# Minibinder mutations against RuvA, one mutant at a time

An exposed leucine stands out on this face of RuvA, the Holliday junction branch migration subunit from Pseudomonadota. It projects from a helix, and side chains from the second and third helices of a 64-residue minibinder gather around it.

Target sequence: MIGWLSGTVRELDPAGLVIVESGGVGYEIALSLQTLCKLKQGQKAELSIHTYVREDQITLFGFANSAERKLFRKLNTVSGIGARMALNLMSGMSTDELVNAIESSDDIAIARTPGIGKRTAQRLIIELQGKLDAGTTSGGAAISSSNEDVRSALTNLGYKPAQIDAALKKVEPADFETMFRNTLKALG

Starting binder: SPEEREFKRDLRELIALLERGEHEKVDFSKMPAVAAFREIVKKWAEFDPKFRRIAIGYLKKILQ

The predicted pose of the binder on its target:
Amino acid sequence: MIGWLSGTVRELDPAGLVIVESGGVGYEIALSLQTLCKLKQGQKAELSIHTYVREDQITLFGFANSAERKLFRKLNTVSGIGARMALNLMSGMSTDELVNAIESSDDIAIARTPGIGKRTAQRLIIELQGKLDAGTTSGGAAISSSNEDVRSALTNLGYKPAQIDAALKKVEPADFETMFRNTLKALG
Amino acid sequence: SPEEREFKRDLRELIALLERGEHEKVDFSKMPAVAAFREIVKKWAEFDPKFRRIAIGYLKKILQ
């Protein structure tokens, strides 16, 4: 099982596969779009790897850090969510957004991903809620989590996402209480 | 689902703007379902043309 890989980005293709060369071997790695956009051809990359094995295929999935790999693995345990679907979820939502949607029971946000129906989104929430620990979020998650917590609270107060996003742009990163108060003032 | 249809509609609009070279016209307040792609759009001018084609191809795969 390959768990980590360091090498040079040699090739990129429209399917979201990257070839990373290490020690004279080119490894084909599937990435989310969010991770793919952080890489440049010819540059060194360091990836956390999940080795996915089927009867007729071995696929390497690559992540920017071990927290993202842990989230992918948990998503892939949910019935009806295969590896491609888990990668699509992580492409259409940031790690923090996806974790927050699961923990806040936001099945609407999860069901936006093509191929995920409301039933599968609800199953994902039921199976994973309360089981995502700090190891499944990025090191900067506290400030990003505060943004999402403020957004969720303002949505519950009846503000629309566009109003919330505009107000959040005017507010400096801080703890939840400070950001909520200042964002609410910006809404007016 | 209504949620999937909204995402696909916003994603089609995003792809169309990027294909026309109009990334500066992307307004996530009008396409909130694809706001997660905000950082990619901010960096769009920094990507070379080959990478832009790859990124658009990826977005089209998500749309399917």

All structures and binding changes here are computer predictions, not laboratory measurements.

That leucine is target L33, and binder F37, I40, Y58 and L59 surround it. To one side, binder F47 and F51 meet target C37. To the other, binder helix 1 lies across target I108, A111, R112 and P114. The mutants form a ranked series, each built on and compared with the incumbent, meaning the best design so far.

## Mutant 1: I40V, Y58R, L59E

Binder I40 in helix 2 and Y58 and L59 in helix 3 all touch target L33. I40 also meets C37, while Y58 hydrogen-bonds to target S91 and the backbone of L31 and L33.

The combination is predicted to diminish binding sharply, and no reliable pose emerges. Removing the tyrosine and putting charges beside a leucine probably disrupts the hydrophobic center, although the three effects cannot be separated.

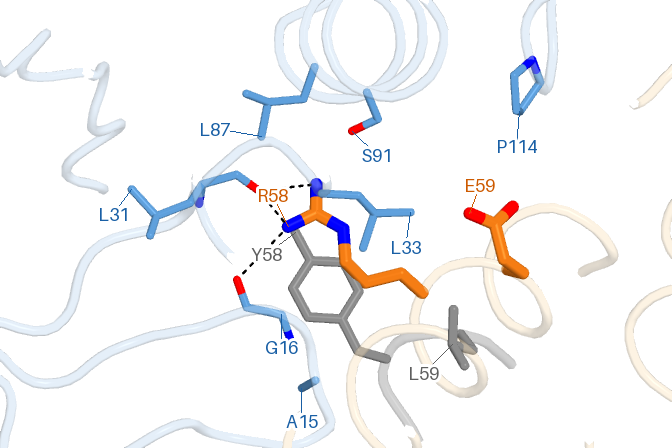
Y58R and L59E near target L31, L33 and S91, with old side chains gray, new ones orange and target residues blue. Only one of the repeated predictions is pictured each time, with dashes for its possible hydrogen bonds; a bond that most other predictions lack is treated as absent in the text.

## Mutant 2: E3P

Binder E3, at the start of helix 1, rests against target I108, A111 and R112. Predicted binding is essentially unchanged, so the starting design stays. P3 touches the same residues, suggesting that this contact needs no negative charge. Proline is also usually easy to accommodate in a helix's first turn.

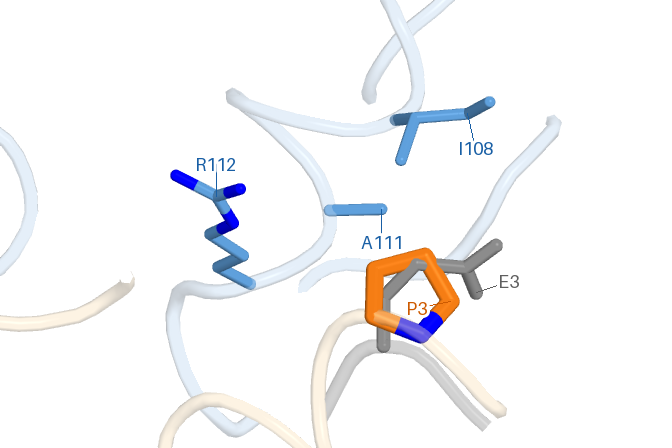
E3P beside target I108, A111 and R112.

## Mutant 3: S1W, S29I

Binder S1, at the N-terminus, grazes target A111, and the loop residue S29 has no consistent target contact. The pair comes out behind in the prediction, with an uncertain placement. Both mutations trade a small polar group for a hydrophobic one, but the contacts do not explain the loss.

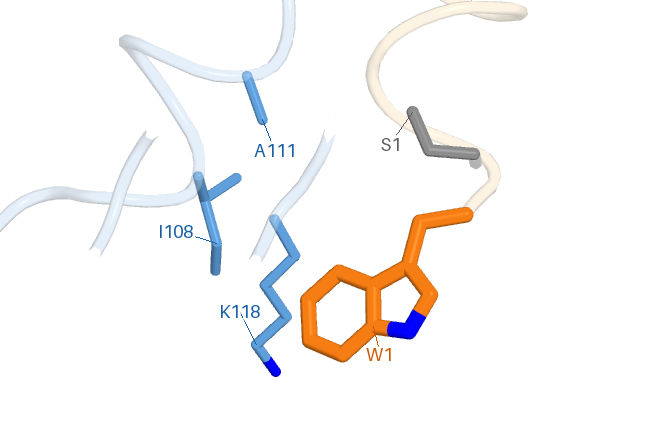
S1W near target I108, A111 and K118.

## Mutant 4: F47W

Binder F47 sits in the loop between helices 2 and 3, against target C37. With tryptophan there, the modelled interaction gets weaker and the pose becomes unreliable. Aromatic character alone is evidently insufficient, and the larger indole may fit this spot poorly.

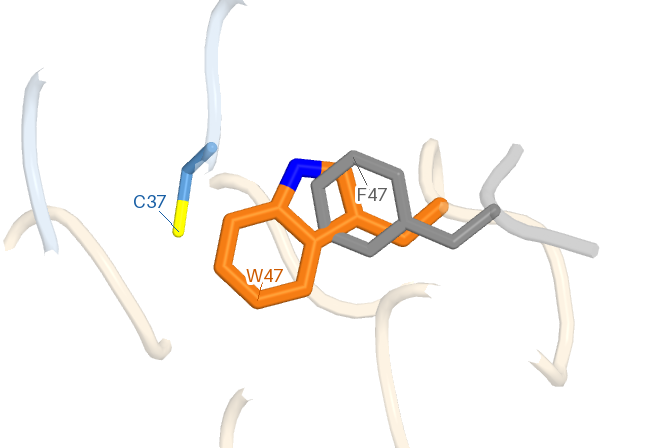
F47W next to target C37.

## Mutant 5: A33W, F37L

Binder A33, in a loop, touches target R112, while F37 in helix 2 lies against target L33, S91 and G92. Together the mutations are predicted to diminish binding, leaving no dependable pose to inspect. Tryptophan may crowd R112, or leucine may cover the surface around G92 less well than a flat ring.

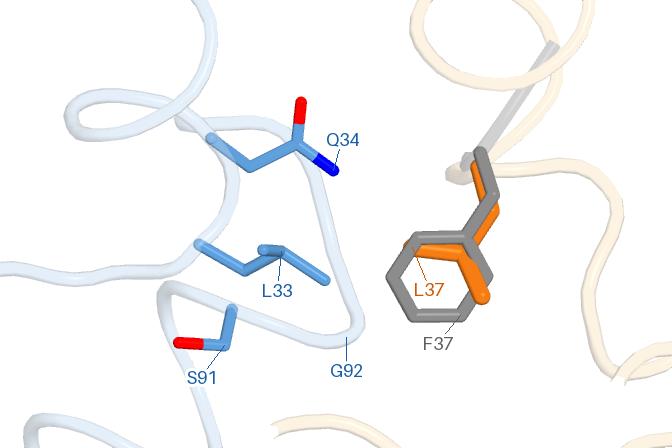
F37L among target L33, Q34, S91 and G92.

## Mutant 6: L59M

Binder L59 contacts target L33 from helix 3. The modelled interaction gets stronger with methionine, and this mutant becomes the incumbent.

M59 still touches L33, but other contacts shift. Binder F7 gains target G92 and binder I62 gains P114, while binder E4 loses its hydrogen bond to the G115 backbone and F37 loses S91. A flexible, unbranched side chain plausibly lets the helices settle more comfortably around the target leucine.

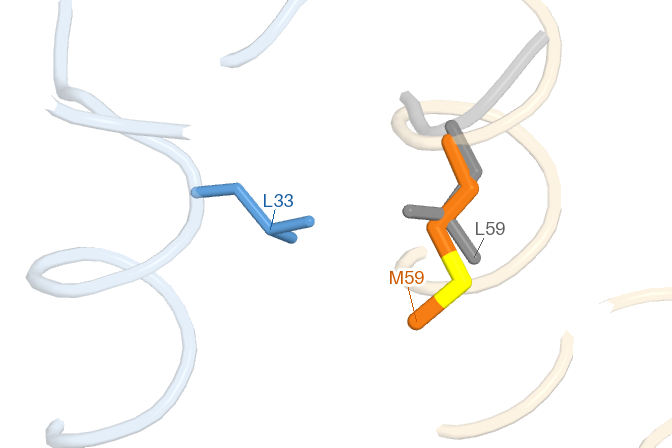
L59M beside target L33.

## Mutant 7: F47P, I54M

In the incumbent, binder F47 only brushes target C37, and I54 in helix 3 covers target L12, D13 and P14. This mutant falls behind in the prediction and cannot be placed with confidence. Proline could distort the loop, or methionine could fit the strand surface less snugly than isoleucine.

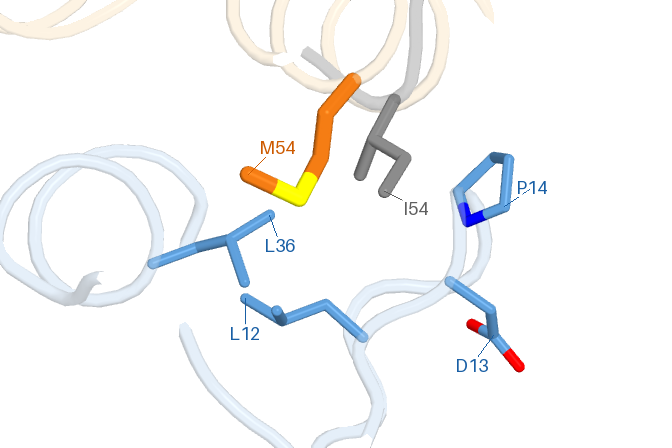
I54M, overlaid on the incumbent's pose, near target L12, D13, P14 and L36.

## Mutant 8: E3A, I54N, M59I

Binder E3 touches target I108, A111 and R112, I54 covers target L12 through P14, and M59 meets target L33. The modelled interaction weakens.

A3 no longer reaches A111, and I59 keeps L33. N54 hydrogen-bonds to D13 and touches P14 and A15, but gives up L12. Among other shifts, binder F51 leaves target C37 and picks up P14. The new hydrogen bond may not repay the lost hydrophobic contact, though any of the mutations could contribute.

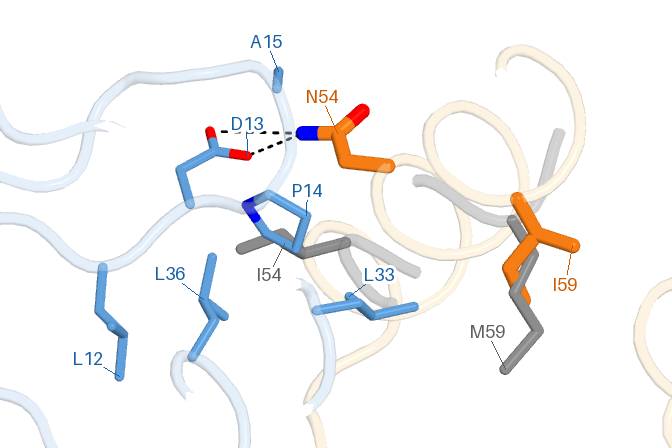
I54N and M59I with target L12, D13, P14, A15 and L33.

## Mutant 9: F37Y, K43D, I62V

Binder F37 lies on target L33 and G92, and I62 in helix 3 touches target P114. K43 in helix 2 has no regular partner across the interface. The set is predicted to diminish binding, and its pose is uncertain. Burying a hydroxyl, shortening the contact with P114 and reversing a charge are all possible costs.

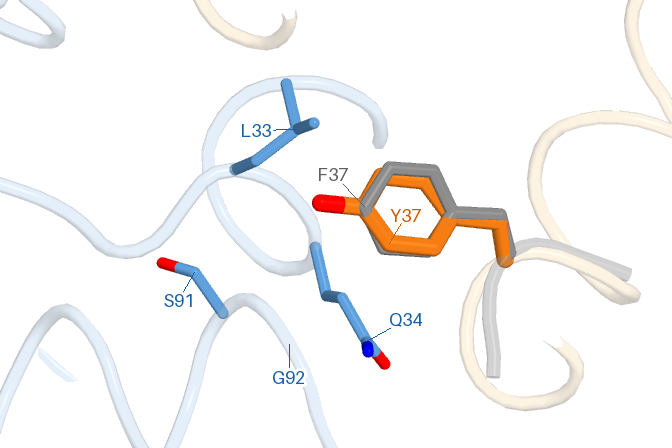
F37Y near target L33, Q34, S91 and G92.

## Mutant 10: F7V

Binder F7 extends from helix 1 to target G92, R112 and P114. Valine comes out far behind in the prediction, without a trustworthy pose. A phenyl ring offers a broad face to proline and to arginine's long side chain, and a short, branched residue probably cannot span that gap.

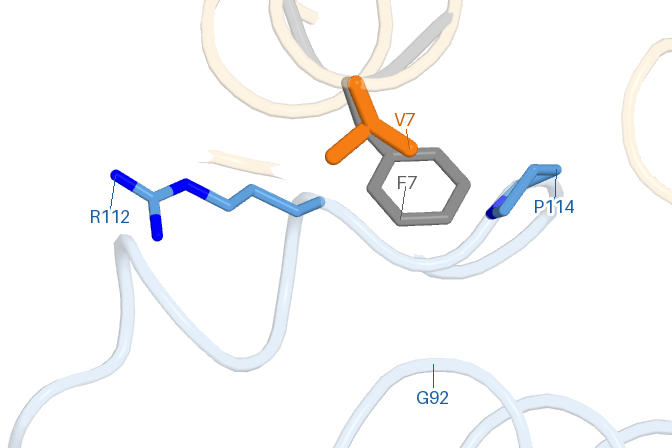
F7V, superimposed on the incumbent's pose, with target G92, R112 and P114.

## Mutant 11: E3M, K43L, E46D

Binder E3 rests on target I108, A111 and R112, whereas K43 and E46 in helix 2 make no persistent target contact. The modelled interaction gets much weaker, and the binder has no reliable placement. The contacts offer little explanation, especially as position 3 accepts proline. One possibility is that aspartate, a poor helix former, unsettles the end of helix 2.

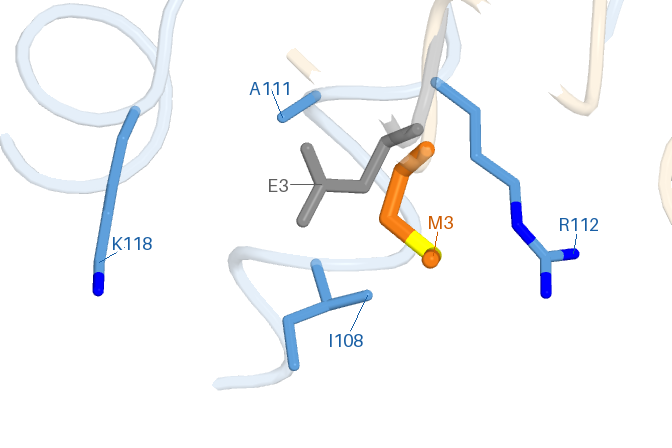
E3M beside target I108, A111, R112 and K118.

## Mutant 12: I40F, F47K, K50M

Binder I40 sits against target L33 and C37. F47 lightly touches C37, and K50 in helix 3 skims target Q41. Predicted binding drops steeply, with no credible pose. Phenylalanine may be too bulky for the space at position 40, but this mutant also replaces the ring at 47 with a charge, so the cause remains open.

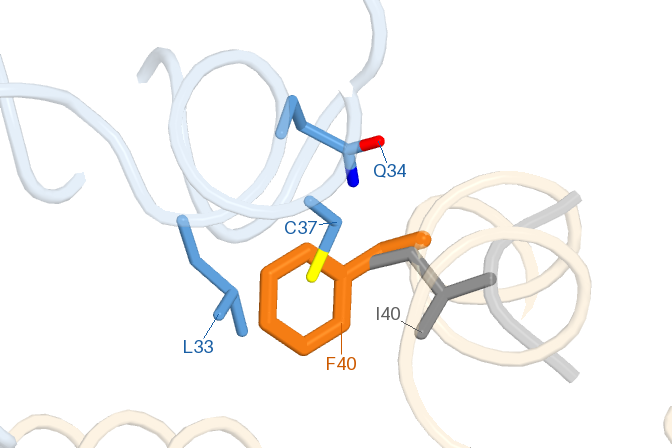
I40F, laid over the incumbent's pose, near target L33, Q34 and C37.

## Mutant 13: F7Q

Glutamine replaces the binder ring that contacts target G92, R112 and P114. It is predicted to diminish binding greatly, and the pose is again unresolved. Since both a small hydrophobic residue and a longer polar one fare badly as single mutations, the ring's size and flatness probably matter.

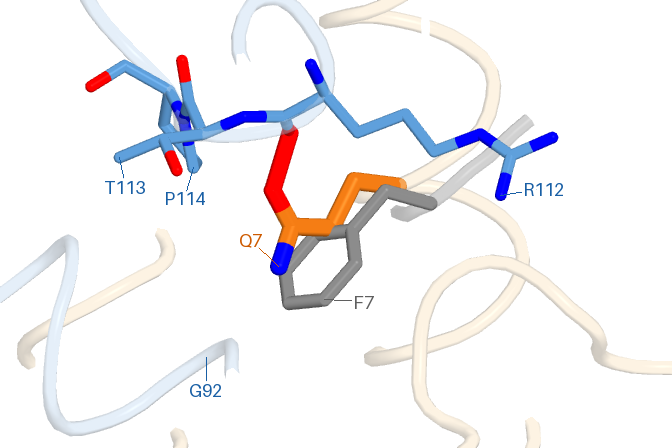
F7Q among target G92, R112, T113 and P114.

## Mutant 14: A55V

Binder A55 in helix 3 only just reaches target L33 and C37. Valine is predicted to boost binding by a large margin, and it joins L59M in the incumbent.

V55 now sits against C37. Binder I62 also gains target L33, while binder F37 loses G92 and F51 loses L36. The likely explanation is that two added methyl groups fill a gap at the hydrophobic center, enough to outweigh valine's lower helix propensity.

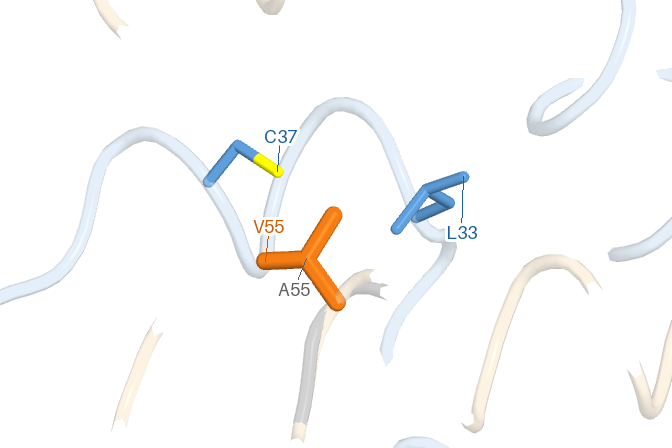
A55V next to target L33 and C37.

## Mutant 15: K61R, I62F

Near the end of helix 3, binder K61 grazes target P14 and I62 touches target L33. The pair comes out ahead in the prediction, and both mutations are carried forward.

R61 lies against target A15 and hydrogen-bonds to its backbone, although it also approaches the like-charged target R84. F62 spreads across target N88, S91 and P114, and binder F47 firms up its contact with C37. The gain could come from the wider aromatic coverage, the hydrogen bond or both.

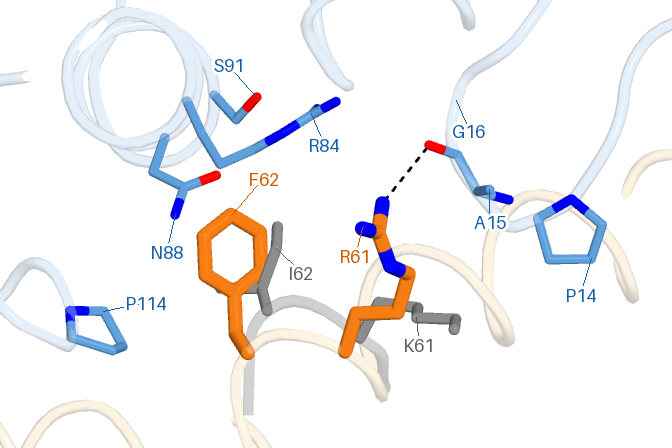
I62F and K61R with target A15, R84, N88, S91 and P114.

## Mutant 16: E4Q, F7Y, F62L

Binder E4 in helix 1, F7 and F62 all contact target P114. F7 also meets R112, and F62 meets N88 and S91. The prediction is about level, so the incumbent stays.

Q4 hydrogen-bonds to the backbone of target A111, T113 and I116, and Y7 keeps the old ring's partners. However, L62 loses P114, and binder E3 loses A111 and a salt bridge to target K118. Gains and losses may cancel. The result is consistent with position 7 preferring an aromatic residue.

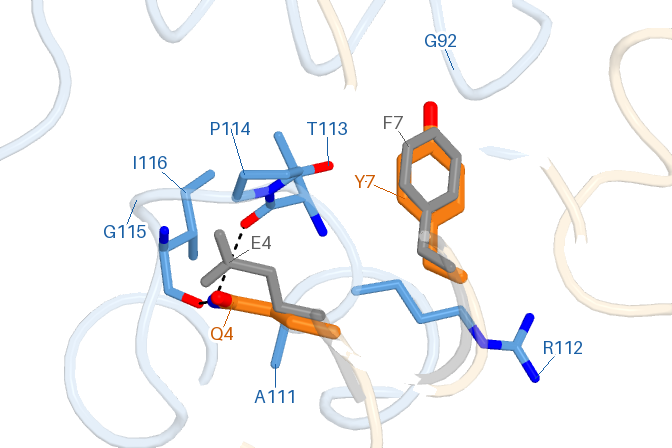
E4Q and F7Y near target A111, R112, T113, P114 and I116.

## Mutant 17: E3P, A36G, E39P

Binder E3 touches target I108, A111 and R112 and pairs with K118. In helix 2, A36 touches target M93 and makes a backbone hydrogen bond to Q34, while E39 has no lasting contact. The modelled interaction strengthens, and all three mutations enter the incumbent.

P3 keeps the packing without the salt bridge, G36 keeps the hydrogen bond without M93, and P39 brushes Q34. Binder F51 regains target L36. These contacts hardly explain the gain. E3P alone is neutral in an earlier background, so a subtle reshaping of helix 2 is plausible but unproven.

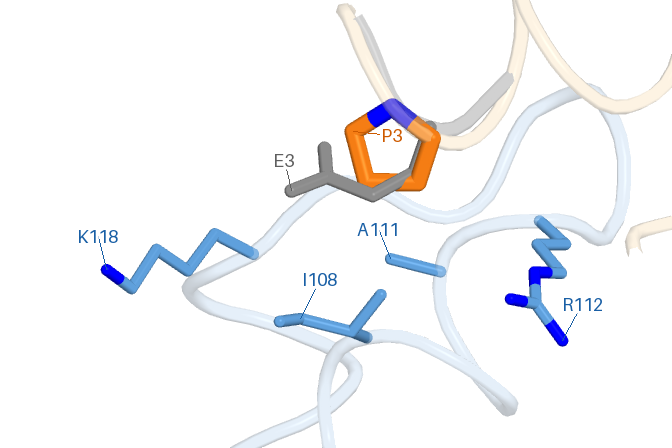
E3P with target I108, A111, R112 and K118.

## Mutant 18: A35K, Y58R, F62L

Binder A35 in helix 2 skims target E97, and F62 covers target N88, S91 and P114. Y58 nestles among target A15, G16, S32, L33 and L36, hydrogen-bonding to S91 and the L31 and L33 backbone. This mutant comes out behind in the prediction and is not kept.

K35 still only skims E97. R58 retains contact with G16 and L33 and the bond to L31, but loses the other hydrogen bonds. L62 gives up P114, and binder M59 leaves L33. Arginine probably cannot reproduce tyrosine's fit, though neither mutant containing Y58R isolates it.

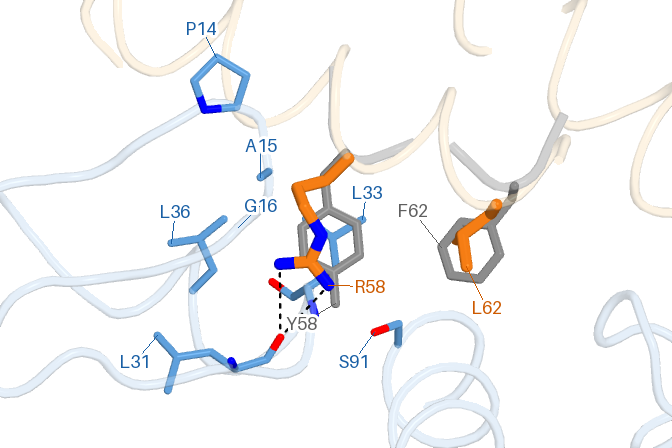
Y58R and F62L near target A15, G16, L31, L33, L36 and S91.

## The best design: E3P, A36G, E39P, A55V, L59M, K61R, I62F

Mutant 17 is the overall best. It has a confidently modelled interface and comes out far ahead of the starting binder in the prediction.

Its sequence: SPPEREFKRDLRELIALLERGEHEKVDFSKMPAVAGFRPIVKKWAEFDPKFRRIVIGYMKRFLQ

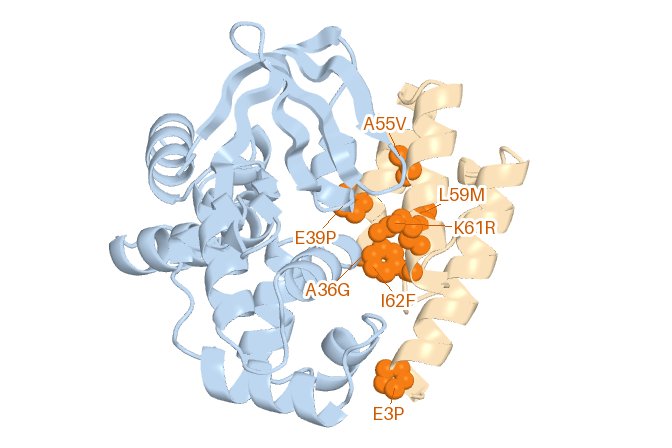
The whole final complex, with the target pale blue, the binder pale orange and side chains that differ from the start as orange spheres.

## What this target wants from a binder

The predictions favor a closely fitted hydrophobic surface around target L33 and C37, supplied by binder F37, I40, F47, F51, V55 and M59. Single mutations give the clearest evidence: valine over alanine at 55, methionine over leucine at 59, and phenylalanine over tryptophan at 47. Alongside them, binder Y58 combines ring packing with hydrogen bonds, and I54 covers the strand at target L12.

Around target R112 and P114, the predictions favor an aromatic ring at binder position 7. Binder F62 and R61 are favored as a pair, reaching target P114 and the A15 backbone respectively. P3, G36 and P39 are likewise supported only as a set.

The changes most clearly disfavored are valine or glutamine at binder position 7 and tryptophan at 47. On the less direct evidence of combined mutations, the predictions also argue against charges at 58 and 59, a polar residue at 54, and resizing F37 or I40. Added hydrogen bonds do not reliably improve predicted binding when packing is lost along the way.